# Design review: a minibinder against a HigA-family antidote protein

The target was a HigA-family addiction module antidote protein from Pseudomonadota. Its binding site combined helices and loops, with a hydrophobic patch bordered by arginines and other polar groups.

Target sequence: MLPTLHAQLKQRLQTAAQPWRQPVGVPHRAPVHPGRFLERQFLKPLGLTQGQAARLLGVSRRRLNEIVVGRRSLTPDTALRCAMAFGLDAGFWMALQSRWDSFQAWKAWRAVSTDGTPSAADLTRALARSSAH

Starting binder, 94 residues: MKNYTFEELKEEYLKKIKIIKLEVTDESEELADELIKALQNRDKETFLFYVNETIDVLGAYPILEILQLMSQAYPPPFFFPLGFEVVEILEERQ

The two are predicted to dock like this:
């Protein structure tokens, strides 16, 4: 018999001060950024310059370049545009970005751990540092 | 989720291959058979083996078409993890 949700939550609260393990679904090695995937598997094989692709997608050339080089997120809006232009499911485009984001967040969290074992306080510091506007 | 037969998946894949102007040969049809058989059997290891074999013989374009077909034929809990593996293979073989 599986434990009830209530029992699972109670156990988690009792262990909240314990070190966290790498969450399920966070990649163990750096995943490909969806912008690199877009460039290497769609733009280059189709012979599209970034300018041509930007016009096709209805985004600025600068925004597309930043996505392609991995400096800007492929947003849900851009994922829909990629799905309409190139086919592959919009949810999958968004999932590629989510994989990247979770890896980067976990990597940042691990980098500020005092003993290699992240805590909630470590994550708060890492997220504040990485999201400084 | 739709229940696609082997023949339906193969037909759709080979249509996409013809659209991208790749020649349908005995070898390319054998690779299609193996890819789709592995998907139908949920045999991820064999599927990824034939992804690499298809890239060796035909290049990466057919594999992009397979990703599209997988997204139509399989629900996200099956498709996403396998699709991520395929994307990694495509990136490595850049």

The binder engaged mainly through helices 4 and 5 and its C-terminal tail. Every structure and binding outcome here came from computation, not experiment. Each mutant was built from and compared with the reference, the best design up to that point.

## Y61L and F84E

For Y61L with F84E, predicted binding to the target was far lower. Binder Tyr61, on helix 4, had rested on target Pro45 and hydrogen-bonded to its backbone, while Phe84, on helix 5, had covered target Phe92, Ala95, Leu96 and Arg99. The mutant could not be placed reliably. A charge on this largely hydrophobic patch was a plausible cause, though either mutation could have contributed.

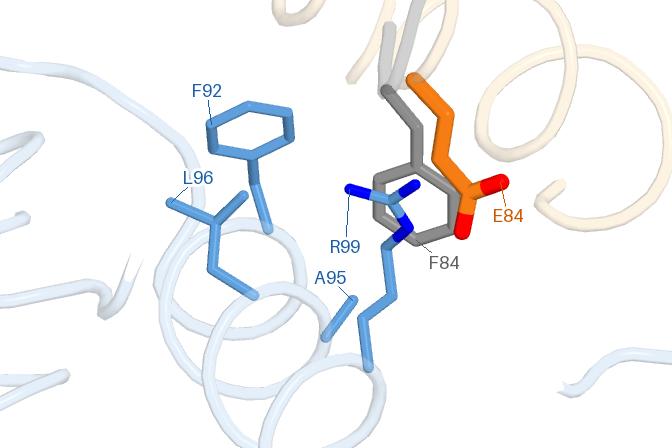
F84E beside target Phe92, Ala95, Leu96 and Arg99, with the old side chain gray, the new one orange and target residues blue. Only one of the repeated predictions is pictured each time, with dashes for its possible hydrogen bonds; the discussion ignores those that don't recur across predictions.

## Y61I and V87M

After Y61I and V87M, modelled binding was reduced. Binder Val87, on helix 5, had sat among target Val32, Phe37, Phe92 and Leu96. No dependable complex emerged: methionine may have been too long for that space, or isoleucine a poor substitute for tyrosine against target Pro45.

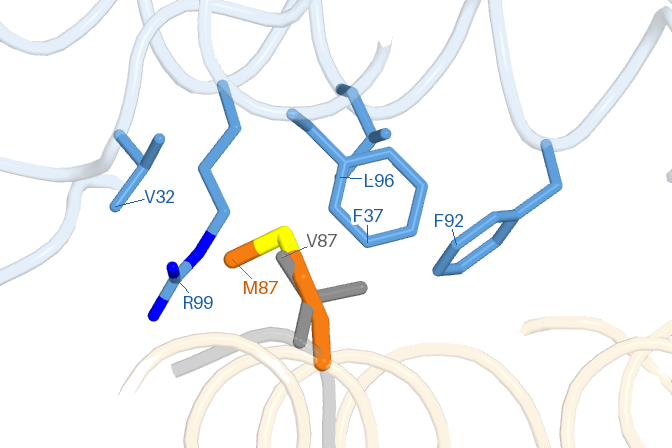
V87M among target Val32, Phe37, Phe92 and Leu96.

## L64E and L90K

For the L64E and L90K mutant, computed affinity declined sharply. Binder Leu64, on helix 4, had lain against target Gln41 and Phe42, while Leu90, on helix 5, had grazed target Phe37 and Gln41. The mutant's placement was uncertain, but one or both new charges probably disrupted nonpolar contact.

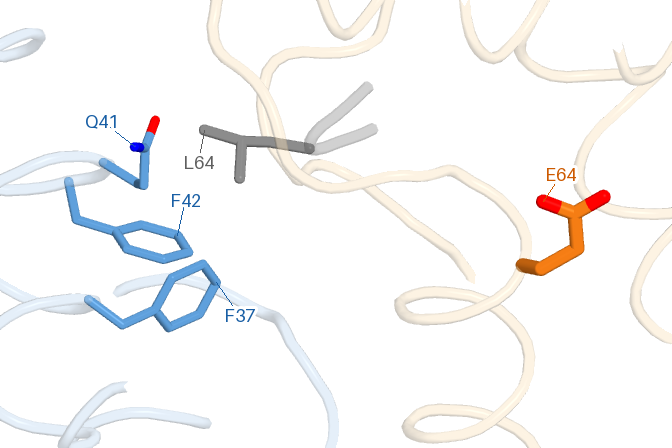
L64E laid onto the reference pose, near target Phe37, Gln41 and Phe42.

## L67W and F79M

For L67W with F79M, predicted binding was about level, and neither was kept. On helix 4, Trp67 packed against target Leu88 and Phe92, where leucine had only brushed target Phe37 and Leu88. On helix 5, Met79 gave up phenylalanine's contact with target Phe92. Gains and losses may have cancelled.

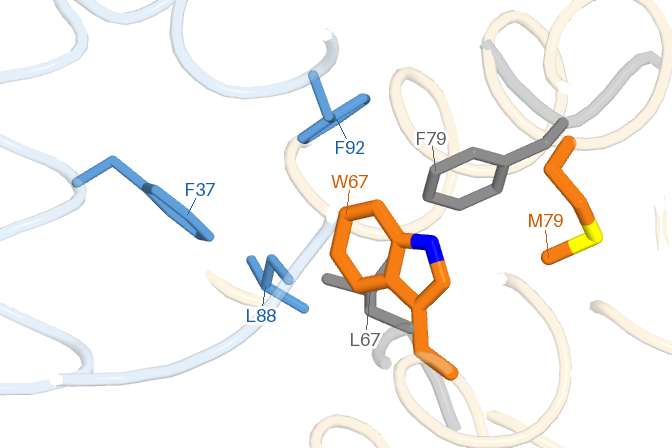
L67W and F79M with target Phe37, Leu88 and Phe92.

## L67K and L90I

After L67K and L90I, modelled binding was greatly reduced. Both binder leucines had lightly touched target Phe37, and the mutant had no trustworthy bound arrangement. Lysine beside hydrophobic residues seemed the likelier problem, but its effect was not separated from isoleucine's.

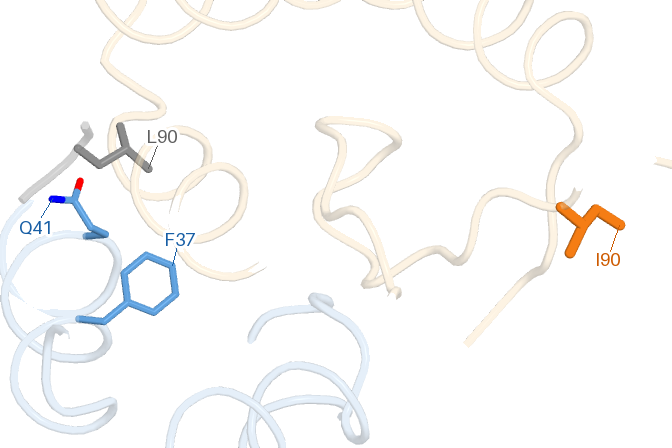
L90I laid onto the reference pose, near target Phe37 and Gln41.

## E91D and Q94S

For the E91D and Q94S mutant, computed affinity improved greatly, making it the reference. On helix 5, Glu91 had formed a salt bridge with target Arg40; the shorter Asp91 bridged both Arg36 and Arg40 while still touching target Val32. In the tail, Ser94 kept glutamine's hydrogen bond to target Gln41 and replaced packing against Arg40 with hydrogen bonds. Binder Gln68 also gained a hydrogen bond to the backbone of target Leu88. Shorter side chains apparently suited this polar edge, although neither mutation was tested alone.

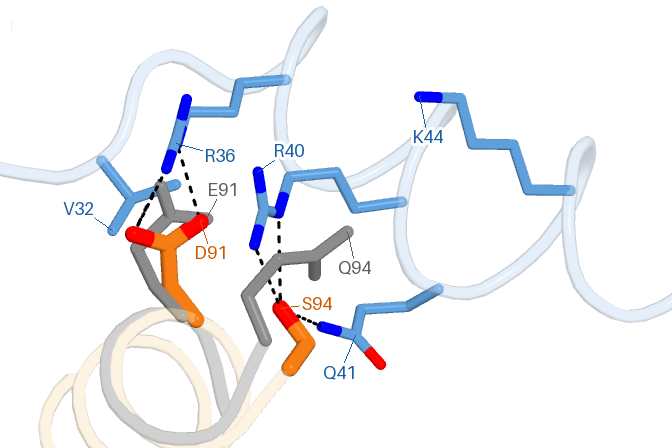
E91D and Q94S with target Val32, Arg36, Arg40 and Gln41.

## V87A

For V87A, predicted binding to the target was lower. Binder Ala87 still reached target Phe37 but lost Val32, Phe92 and Leu96. With two fewer methyl groups, it probably left the hydrophobic pocket underfilled.

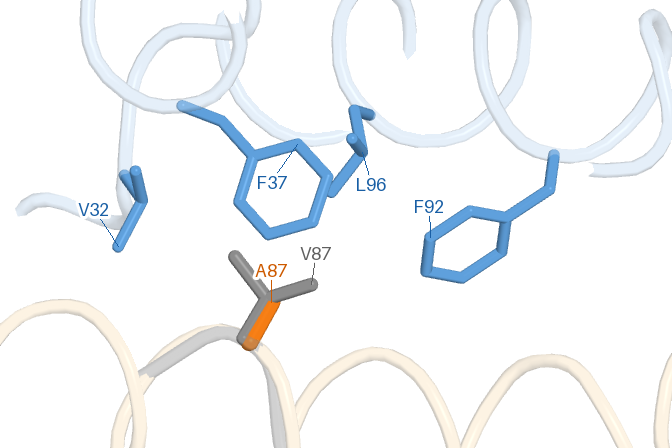
V87A among target Val32, Phe37, Phe92 and Leu96.

## S28N and L64V

After S28N and L64V, modelled binding was essentially unchanged, and the reference stood. Position 28, on helix 2, made no lasting target contact with either residue. Binder position 64 shifted from target Gln41 to Phe42, and binder Leu67 settled against target Phe37. Losing the hydrogen bond from binder Gln68 to target Leu88 may have offset any benefit.

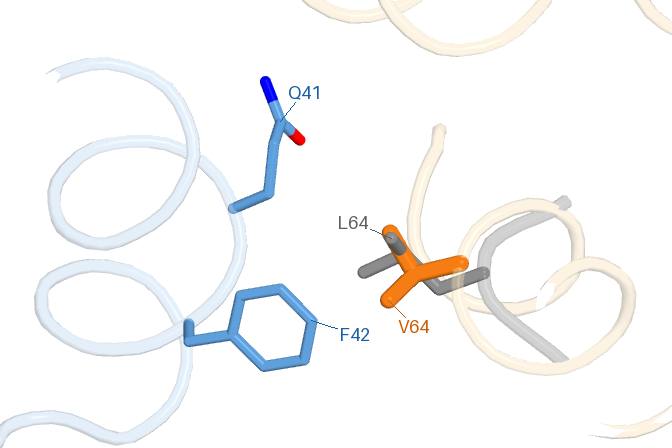
L64V beside target Gln41 and Phe42.

## L67E

For the L67E mutant, computed affinity declined steeply. Binder Leu67 had only skimmed target Phe37 and Leu88, yet glutamate there left no reliable complex. Taken with the tolerated tryptophan and the earlier lysine mutant, this suggested that the position accepted bulk more readily than charge.

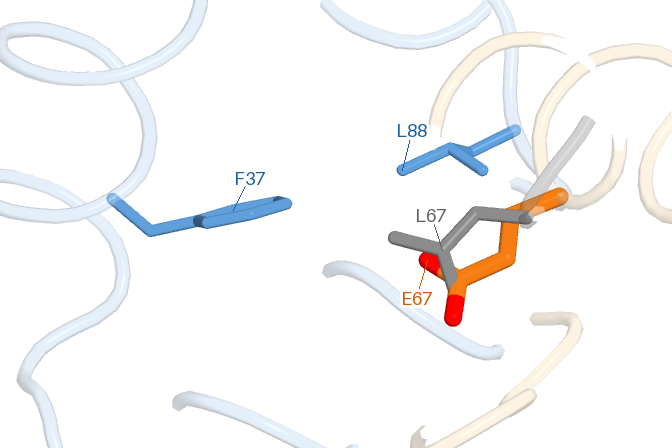
L67E laid onto the reference pose, near target Phe37 and Leu88.

## D91N

For D91N, predicted binding was far lower. Binder Asn91 still touched target Val32 and hydrogen-bonded to Arg36, but both salt bridges disappeared, as did a hydrogen bond from binder Ser94 to target Arg40. Because asparagine is nearly the size of aspartate, the result pointed to the negative charge as the important feature.

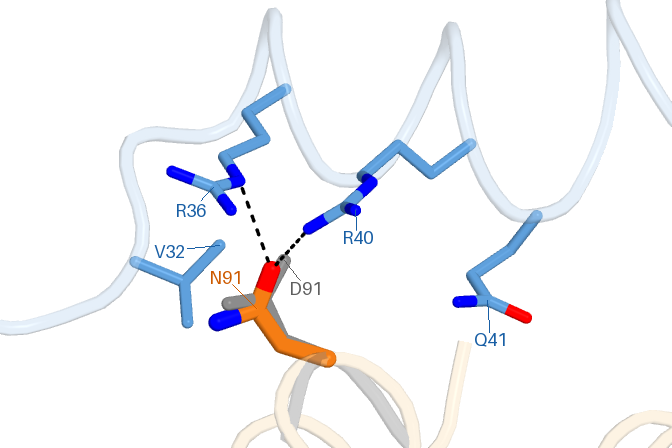
D91N with target Val32, Arg36, Arg40 and Gln41.

## L64V and Q68K

After L64V and Q68K, modelled binding improved, and both were carried forward. Binder Val64 again met target Phe42 instead of Gln41, and binder Leu67 met target Phe37. On helix 4, Lys68 retained glutamine's packing against target Gly87 and Leu88, but hydrogen-bonded to the backbone of target Phe86 instead of Leu88. Since L64V had made little difference alongside S28N, lysine plausibly supplied the gain, alone or together with valine.

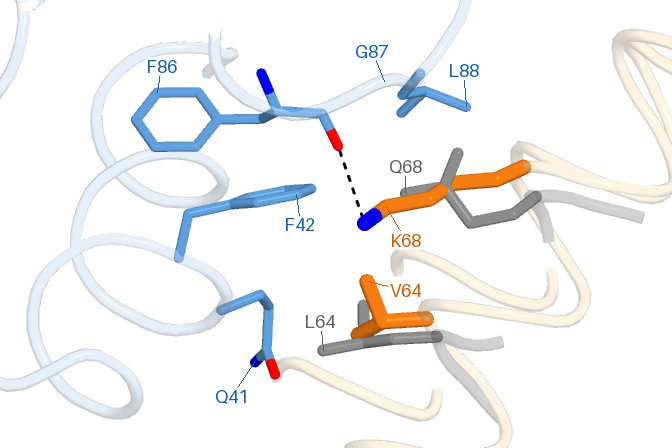
Q68K and L64V with target Gln41, Phe42, Phe86, Gly87 and Leu88.

## F79L and F84D

For the F79L and F84D mutant, computed affinity fell sharply. Binder Leu79 preserved contact with target Phe92. Binder Asp84 formed a salt bridge with target Arg99 but abandoned Phe92, Ala95 and Leu96. As with F84E, an acid seemed a poor replacement for the aromatic ring, although both mutants carried a second change.

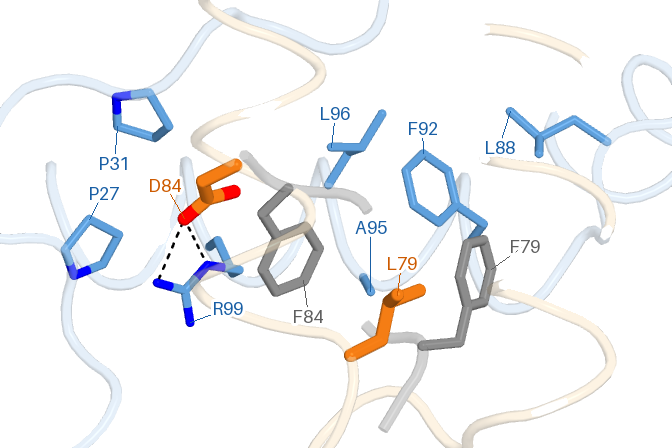
F84D and F79L with target Phe92, Ala95, Leu96 and Arg99.

## G83W and E88W

For G83W with E88W, predicted binding was lower. On helix 5, Trp83 pressed against target Phe92, which glycine had hardly reached. Binder Trp88 traded glutamate's hydrogen bond to the backbone of target Val32 for one to Ala30, and lay along target Arg29 to Pro31. However, binder Leu67 and Phe79 lost contact with target Phe37 and Phe92, respectively, so the added bulk may have displaced more useful packing.

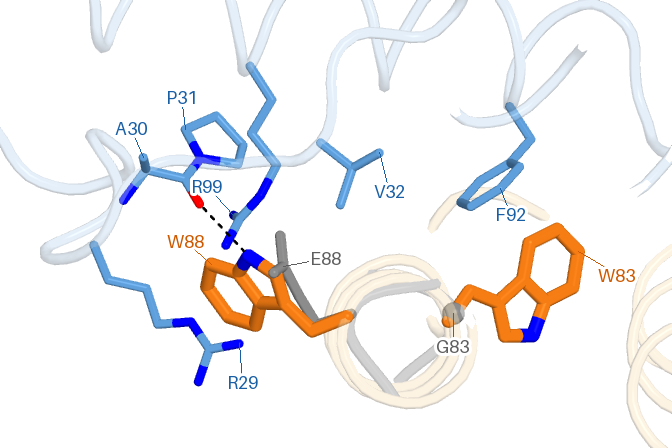
E88W and G83W with target Arg29, Ala30, Pro31, Val32 and Phe92.

## L22G

After L22G, modelled binding improved, and this mutant became the reference. The position lay in a binder loop, where neither leucine nor glycine held a target contact. Binder Lys68 stopped touching target Gly87, but the contacts did not explain the gain.

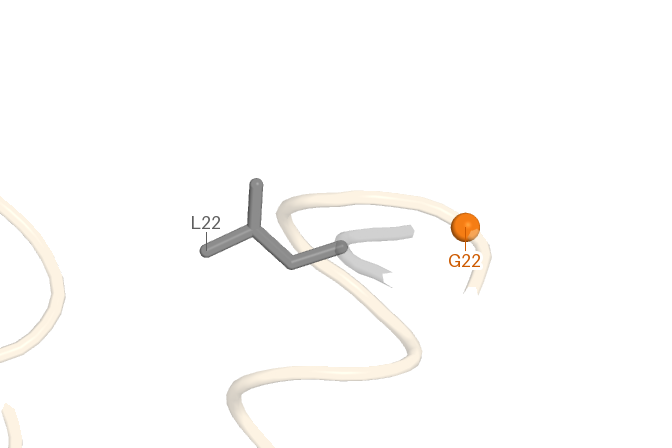
L22G, with no target residue close enough to be drawn.

## K68Y and V87R

For the K68Y and V87R mutant, computed affinity dropped steeply. Its position on the target could not be established. Arginine at binder position 87 probably forced a long, charged chain into the hydrophobic pocket, while tyrosine may have forfeited lysine's hydrogen bond to target Phe86.

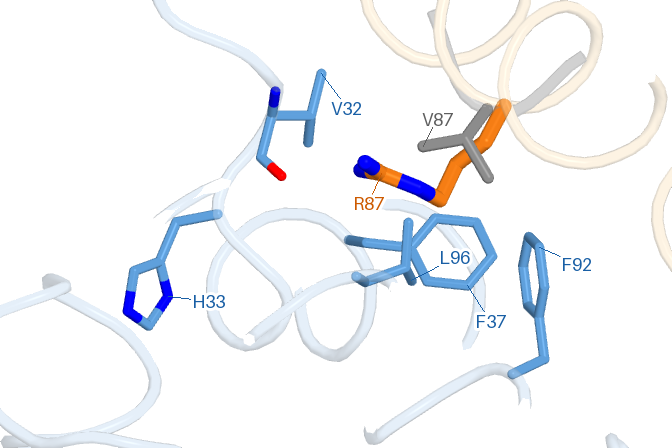
V87R laid onto the reference pose, among target Val32, Phe37, Phe92 and Leu96.

## E88Q and L90Y

For E88Q with L90Y, predicted binding was far lower. Binder Gln88 lost the hydrogen bond to the backbone of target Val32 and only grazed that loop. Binder Tyr90 packed against target Arg40 and Gln41 and hydrogen-bonded to the Arg40 backbone, but leucine's backbone hydrogen bond to Gln41 was gone. Either the lost charge or the larger ring could have been responsible.

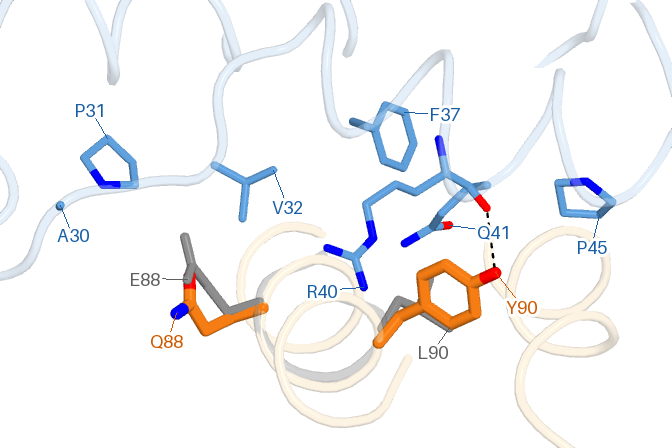
E88Q and L90Y with target Ala30, Pro31, Val32, Arg40 and Gln41.

## The design with L22G, L64V, Q68K, E91D and Q94S

The best design overall carried these five mutations. Its predicted binding was far better than the starting binder's, and its interface was modelled with confidence.

Final sequence: MKNYTFEELKEEYLKKIKIIKGEVTDESEELADELIKALQNRDKETFLFYVNETIDVLGAYPIVEILKLMSQAYPPPFFFPLGFEVVEILDERS

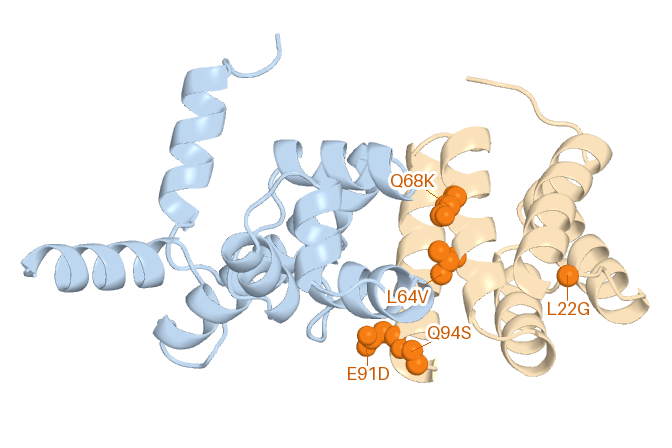
The whole final complex, with the target pale blue, the binder pale orange and side chains that differ from the start as orange spheres.

## What this target wants from a binder

The predictions favored a hydrophobic face on helix 5, with binder Phe79, Phe80, Phe84 and Val87 gathered around target Phe92. Valine appeared to be the best fit tried at 87. At the polar edge, they favored a short acid at binder position 91 for target Arg36 and Arg40, paired with serine at 94, and with Glu88 and Leu90 retained.

On helix 4, the preferred design placed Tyr61, Val64 and Leu67 against target Pro45, Phe42 and Phe37, respectively, while binder Lys68 donated a hydrogen bond to the target backbone. Away from the interface, binder Gly22 was favored for reasons that remained unclear.

The predictions argued most directly against neutralizing binder Asp91, shrinking Val87 or putting an acid at 67. Double mutants also cautioned against charges at binder positions 64, 84, 87 and 90, and against large aromatic rings at 83, 88 and 90.